# Changing an antibody against a Streptomyces I36 protein

The target was a peptidase inhibitor family I36 protein from an unclassified Streptomyces: MRRSVLKARITRSAGVALAAGVIGMGVMTTPAQAAAGSCYRDSICVWSKENFKGRYGRVEAQARHCTSSRSVGARSINNNTRFMLNMYSKTNCKGRVFSLNWGTKMKDGFPFPVKSFKTM

The starting binder was an antibody Fv: VH: EVQLVESGGGLVQPGGSLRLSCAASGFTFSDYEMHWVRQAPGKGLEWVARIGTRSGYSRYADSVKGRFTISADTSKNTAYLQMNSLRAEDTAVYYCARMEIFTIDGPHGFDYWGQGTLVTVSS VL: DIQMTQSPSSLSASVGDRVTITCRASQDNPLLGDNLLAWYQQKPGKAPKLLIYWADELQSGVPSRFSGSGSGTDFTLTISSLQPEDFATYYCQQEYIDSWTFGQGTKVEIK

Modelled complex:
Amino acid sequence: MRRSVLKARITRSAGVALAAGVIGMGVMTTPAQAAAGSCYRDSICVWSKENFKGRYGRVEAQARHCTSSRSVGARSINNNTRFMLNMYSKTNCKGRVFSLNWGTKMKDGFPFPVKSFKTM
Amino acid sequence: EVQLVESGGGLVQPGGSLRLSCAASGFTFSDYEMHWVRQAPGKGLEWVARIGTRSGYSRYADSVKGRFTISADTSKNTAYLQMNSLRAEDTAVYYCARMEIFTIDGPHGFDYWGQGTLVTVSS
Amino acid sequence: DIQMTQSPSSLSASVGDRVTITCRASQDNPLLGDNLLAWYQQKPGKAPKLLIYWADELQSGVPSRFSGSGSGTDFTLTISSLQPEDFATYYCQQEYIDSWTFGQGTKVEIK
């Protein structure tokens, strides 16, 4: 069928397939245009511009691991994990911080470009 | 100096198994995800599998699901591809390749590849 | 589940020619925020080499005669003045959630 369904049943950390990040869009053969800011399961997805536009980045969740950008910060984020996400103004999880609840996304209104983040 | 060195290829009969290794050096392994891409003789490139080096989450091409398992050992900076139930159509050069896991302002592609290891599945 | 189709499958050209290769995706990539299209060069017996990422960004160390363009489903790689070292096979590749799909390749041969 057209929808992507993951069954990661091989033994251990077999891959997790996401239905194209469109939870709640139903299972009809029309994928409602995937909501902007769709993200891999158990992942943090980031964009360099507001409204989930611009350059894309992703990382799967691993608690308490800091992830840094090189120079340009994120201006929209989807925390598609089961963890609270702390987001920082400087690399290496330094500087100012704000948090985004698990399973939520933020399309704009950042107090600073997010240069690093980690799940709690 | 970045290096990716594949090993473990060889001749195997249909139904057999092989384990490929991709030893990485010259970069921070946990900043990259690791991929296997194969190329049958005279054919194009085909993505095979992917693993996140921090999470261990893996993804597979439909053609290999249930038969191949990708893994990584971060203490050894090495990715592996366990290939079971091999078929003639799995005959290919297998490349490992890296992709940076978080980049908004840098390369978002397979920016470094090993030289490949040949797997031949033949009776 | 994106298929990538390159055109042409092969071409012959002379040094100095302008070469254009196209890559068409079977569908838009609405799930990721921008063009996740890359171009690779492969010479016989060698591993592929990344040329272009984000559809139009030149990889470090790649000559400026290479350029990429396009968005949505239609992408192009252009070599503005073909050099002897550019005779190779070129592949496009797009990332979709849970898949990384290559085009079938375009072989650029000396005329």

The site combined strands and loops, with nonpolar and aromatic side chains (Y40, V46, Y56, F117), several arginines (R41, R55, R58, R70) and the acidic E60. Target residues appear here without a prefix, while antibody residues are marked HC (heavy chain) or LC (light chain) and numbered sequentially along each chain. Each mutant was compared with its parent, the best design up to that point. All structures and binding effects came from computation rather than experiment.

1. HC R59G with HC I104T gave a poorer predicted binder. In CDR-H3, HC I104 had nestled against V46, W47, S48, R55 and A74, but the smaller, polar threonine kept only V46, and the antibody shifted. HC R59 had only grazed the target, so the lost packing seemed the likelier cause.

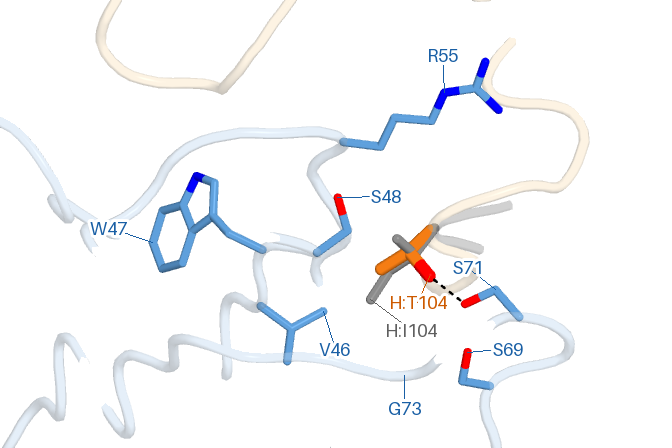
HC I104T, with the old side chain gray, the new one orange, and target residues including V46, W47, S48 and R55 blue. Only one of the repeated predictions is pictured each time, with dashes for its possible hydrogen bonds; some don't hold up in repeat predictions, and the text doesn't count them.

2. HC Y57N with LC P30N left predicted binding about the same. HC N57 rested against E60 as the tyrosine had, and LC N30 gave up only a faint contact with A34. Neither original ring appeared essential.

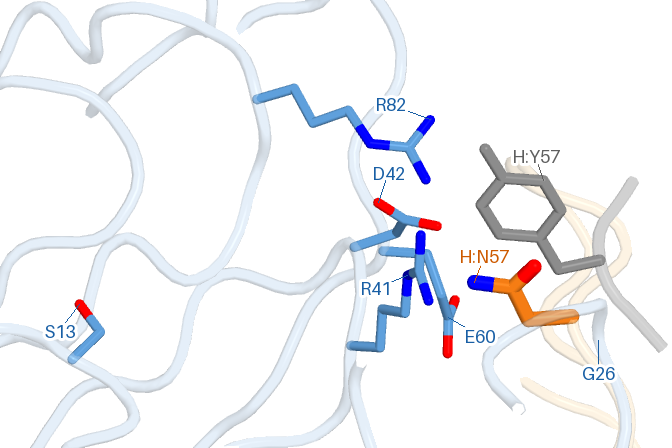
HC Y57N with target R41, D42 and E60.

3. HC D105Y with LC D98R made a much poorer predicted binder, with no reliable placement on the target. HC D105 had hydrogen-bonded to S71 and the backbone of S71 and V72, a fit that bulky tyrosine probably could not copy. LC D98R also reversed a charge near Y40, possibly an unwelcome move given the neighbouring R41.

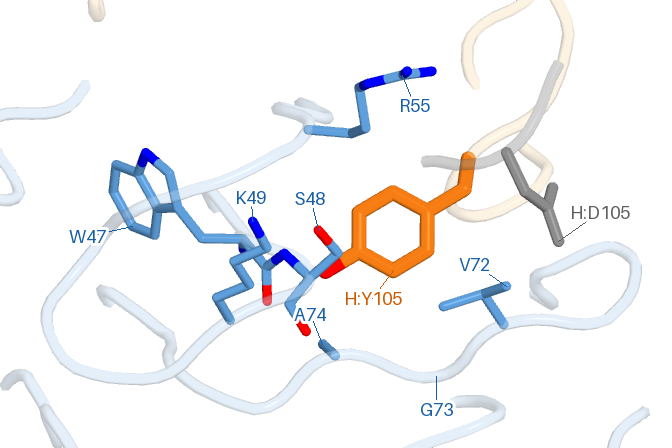
HC D105Y laid onto the parent's pose, with target S48, R55 and V72.

4. The mutant carrying LC L31F and LC E95D was a poorer predicted binder. LC F31 kept the leucine's contacts with A34 and S38 and added A36. LC D95, however, lost both the hydrogen bond to Y40 and the salt bridge to R58. Aspartate has the same charge as glutamate but is one carbon shorter, which suggested that reach mattered.

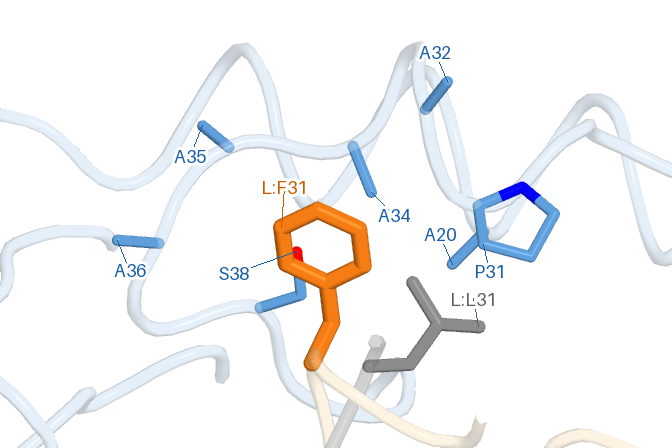
LC L31F with target A34, A36 and S38.

5. HC I101P, HC I104F and LC L32G together produced a comparable predicted binder. In a shifted pose, HC F104 settled against a patch including V46, T67 and F117, while HC F102 let go of V46 and T67. One ring may simply have stood in for another. LC G32 lost the leucine's packing on Y56, and HC position 101 stayed peripheral.

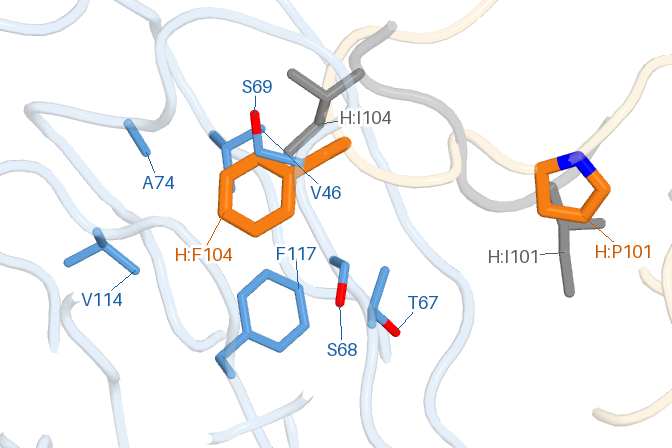
HC I104F and HC I101P with target V46, T67 and F117, the parent laid onto the new pose.

6. HC R50K, HC I101E and LC D98E gave a better predicted binder, which became the parent. LC D98 had only brushed Y40, whereas the longer glutamate lay against it and reached R41, forming a salt bridge and a hydrogen bond to its backbone. HC E101 gained packing on V59 and a hydrogen bond to the E60 backbone, despite the like charges. HC K50 preserved the salt bridge to E60. Either glutamate could have accounted for the gain.

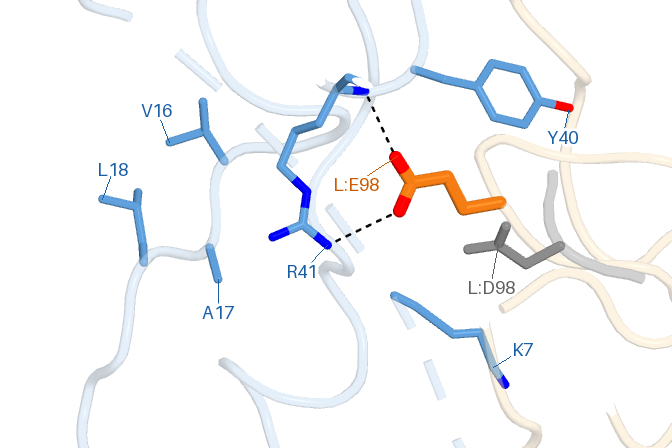
LC D98E with target Y40 and R41.

7. With HC Y57G and LC Y96G, the mutant was a better predicted binder, and both changes were carried forward. HC G57 largely withdrew from E60, and HC R59 formed a salt bridge there, perhaps using the room left by the ring. LC G96 kept the hydrogen bond to Y40, which came from the antibody's backbone and needed no side chain.

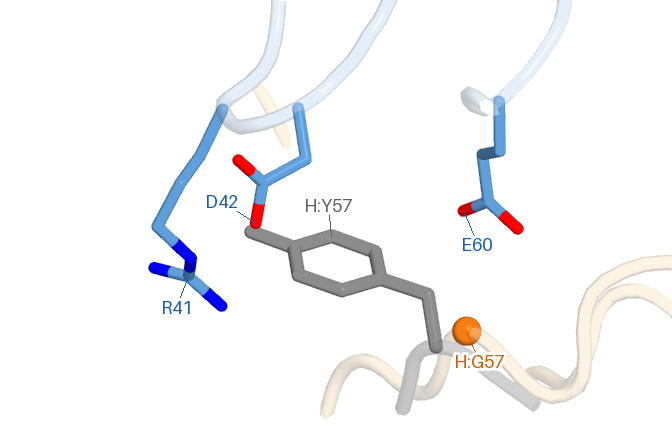
HC Y57G with target R41, D42 and E60.

8. Combining HC F102T, LC E98W and LC S99W yielded a far poorer predicted binder. HC F102 had covered V46, G57, R58, T67 to S69 and F117, and threonine held on to none of them. LC W98 still lay against Y40 but lost the bonds to R41, while LC W99 found no lasting contact. Both the vacated patch and the missing charge pair probably hurt.

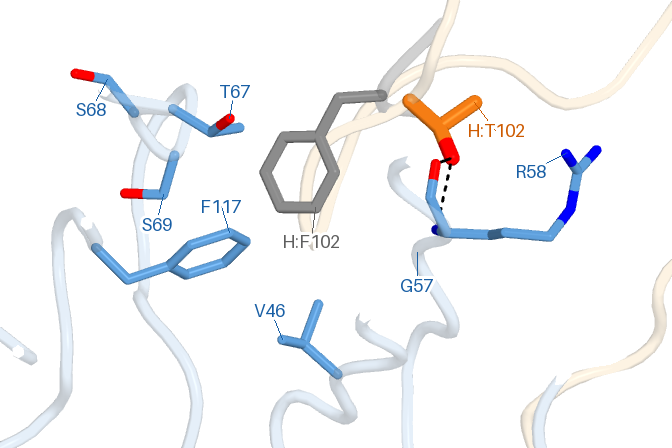
HC F102T with target V46, R58, T67, S69 and F117.

9. LC P30I, LC L31F and LC L36G, all in CDR-L1, made a much poorer predicted binder whose position on the target was uncertain. In the parent, both leucines had leaned on Y56, and LC L31 had also touched Y40 and bonded to W47 through its backbone. LC P30 had been marginal. Disturbed packing around Y56 was a plausible cause.

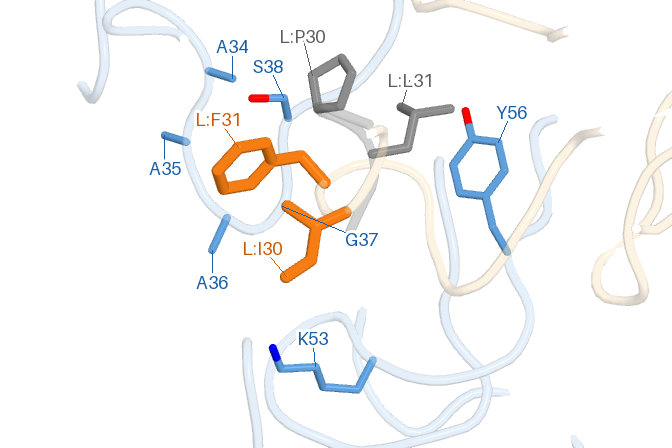
LC L31F and LC P30I with target A35, S38 and Y56.

10. HC R54H, LC E57W and LC E95L resulted in a far poorer predicted binder, without a dependable pose. HC R54 had hydrogen-bonded to Q62, H65 and the E60 backbone, while LC E57 and LC E95 had paired with R55 and R58, respectively. Histidine is shorter than arginine, and neither tryptophan nor leucine can form a salt bridge, so any of the changes could have contributed.

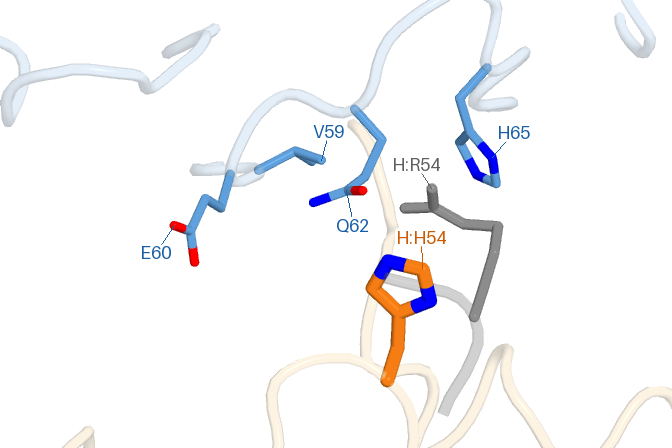
HC R54H with target V59, E60, Q62 and H65.

11. The mutant with LC L31G, LC E57I and LC G96D was a poorer predicted binder. LC G31 no longer lay against Y40 and Y56, and LC I57 gave up the salt bridge to R55. LC D96 retained the backbone bond to Y40, so the contacts pointed toward the other two changes.

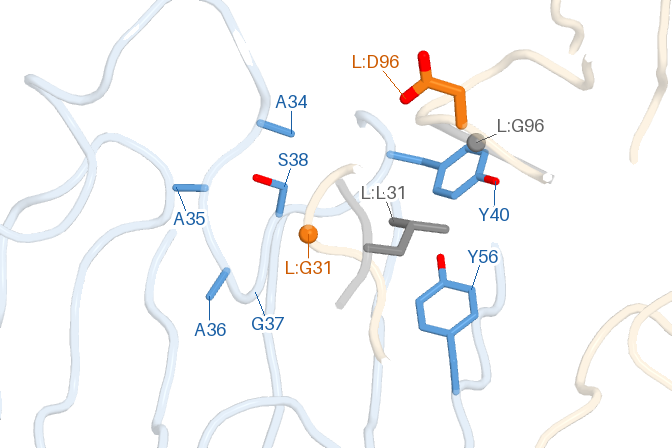
LC L31G and LC G96D with target S38, Y40 and Y56.

12. HC R54K, HC D105L and LC D34S produced a much poorer predicted binder. HC K54 kept its charge but lost the arginine's hydrogen bonds. HC L105 still touched S71 and V72, though its nonpolar side chain could not bond to them. LC S34 traded the contacts with G54 and a salt bridge to R55 for a hydrogen bond to W47. The new contacts apparently could not replace the polar ones lost.

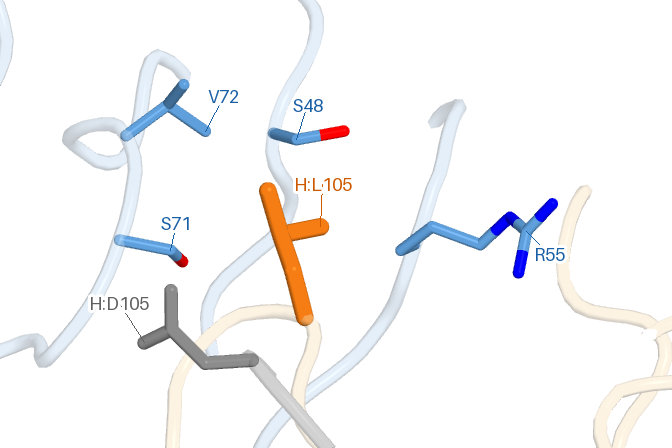
HC D105L with target S48, R55, S71 and V72, the parent laid onto the new pose.

13. After HC E33F, HC S58D and LC L31A, predicted binding was essentially unchanged, and the parent was kept. HC F33 exchanged a salt bridge to R58 for packing on R58 and E60, and removing an acid beside E60 may have offset the loss. LC A31 touched S38 instead of Y40 and Y56, suggesting that the leucine was not indispensable. HC D58 made no stable contact.

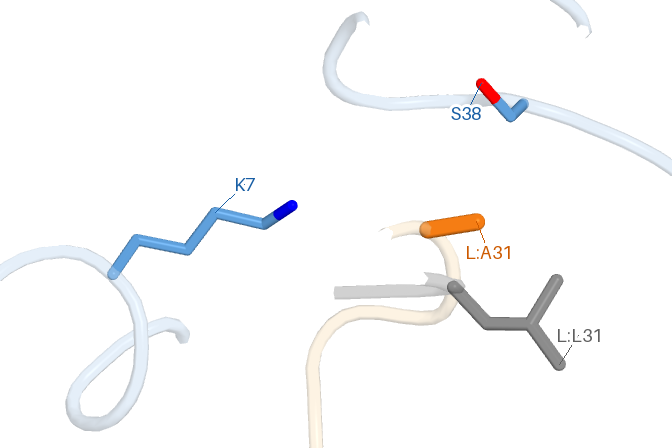
LC L31A with target K7 and S38, the parent laid onto the new pose.

14. HC F102E, LC E57Q and LC E95D added up to a far poorer predicted binder. HC E102 retained only R58 from the ring's broad footprint, and neutral LC Q57 and short LC D95 lost their salt bridges. HC I104 picked up V46, S68 and F117 but left R55 and Y56, which was apparently too little compensation.

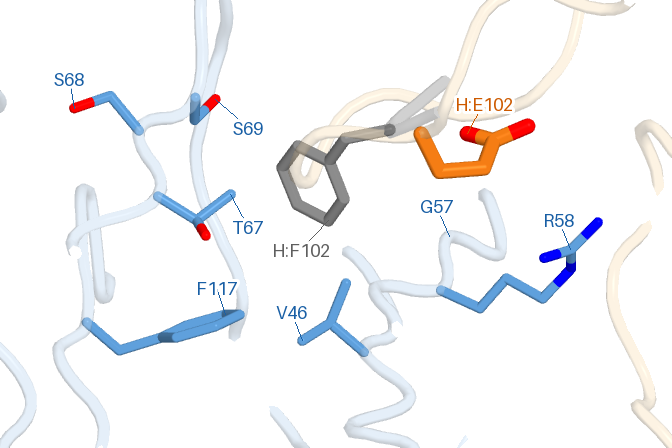
HC F102E with target V46, R58, S68 and F117.

15. HC M99Q, HC P107V and LC S99Y gave a better predicted binder and were kept. Like the residues they replaced, HC Q99 only skimmed R58, LC Y99 only skimmed Y40, and HC V107 had no consistent contact, so direct contacts did not explain the gain. The effect may have been indirect: LC E95 added a hydrogen bond to Y56 and the HC D105 backbone added one to R70, although HC E100 lost its salt bridge to R70.

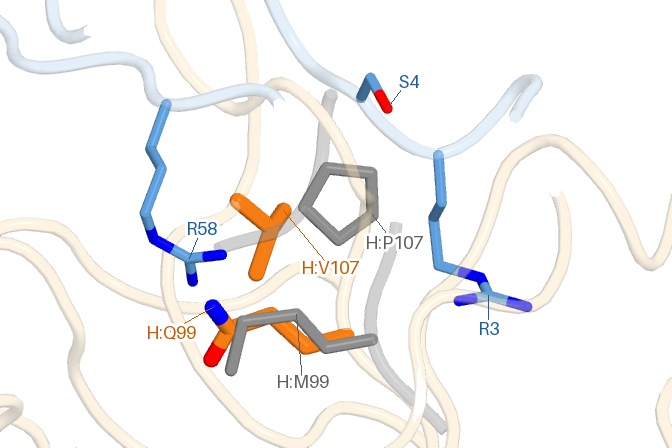
HC M99Q and HC P107V with target R3, S4 and R58.

The best design overall was mutant 15: VH: EVQLVESGGGLVQPGGSLRLSCAASGFTFSDYEMHWVRQAPGKGLEWVAKIGTRSGGSRYADSVKGRFTISADTSKNTAYLQMNSLRAEDTAVYYCARQEEFTIDGVHGFDYWGQGTLVTVSS VL: DIQMTQSPSSLSASVGDRVTITCRASQDNPLLGDNLLAWYQQKPGKAPKLLIYWADELQSGVPSRFSGSGSGTDFTLTISSLQPEDFATYYCQQEGIEYWTFGQGTKVEIK

It was a far better predicted binder than the starting antibody and carried HC R50K, HC Y57G, HC M99Q, HC I101E, HC P107V, LC Y96G, LC D98E and LC S99Y.

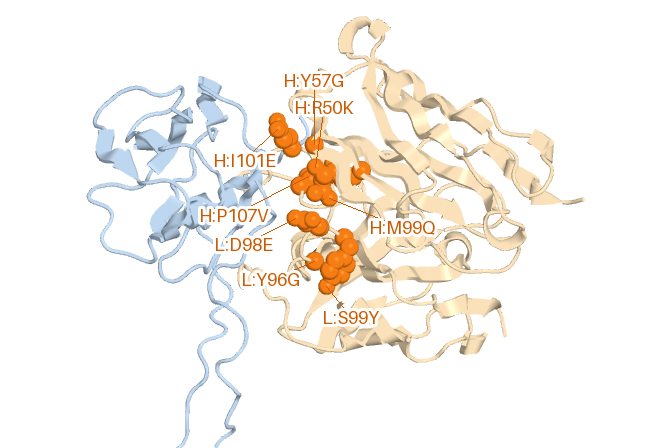
The final complex, with the target pale blue, the antibody pale orange and the side chains that differ from the start as orange spheres.

Because changes always came in groups, the preference at each position remained an inference. In CDR-H3, the predictions favored an aromatic ring at HC 102 over V46 and F117, a sizeable nonpolar side chain at HC 104, and aspartate at HC 105 to bond with the R70 to V72 loop. They favored acids facing the target's arginines: LC D34 and LC E57 at R55, and the longer reach of glutamate at LC 95 for R58 and at LC 98 for R41. Around E60 and Q62, they favored basic partners, including arginine at HC 54, while glycine sufficed at HC 57 and LC 96. The changes to avoid were those that stripped packing from the V46 patch or all around Y56, shortened an acid out of reach, or put a nonpolar side chain into the polar contacts at HC 105, LC 57 or LC 95.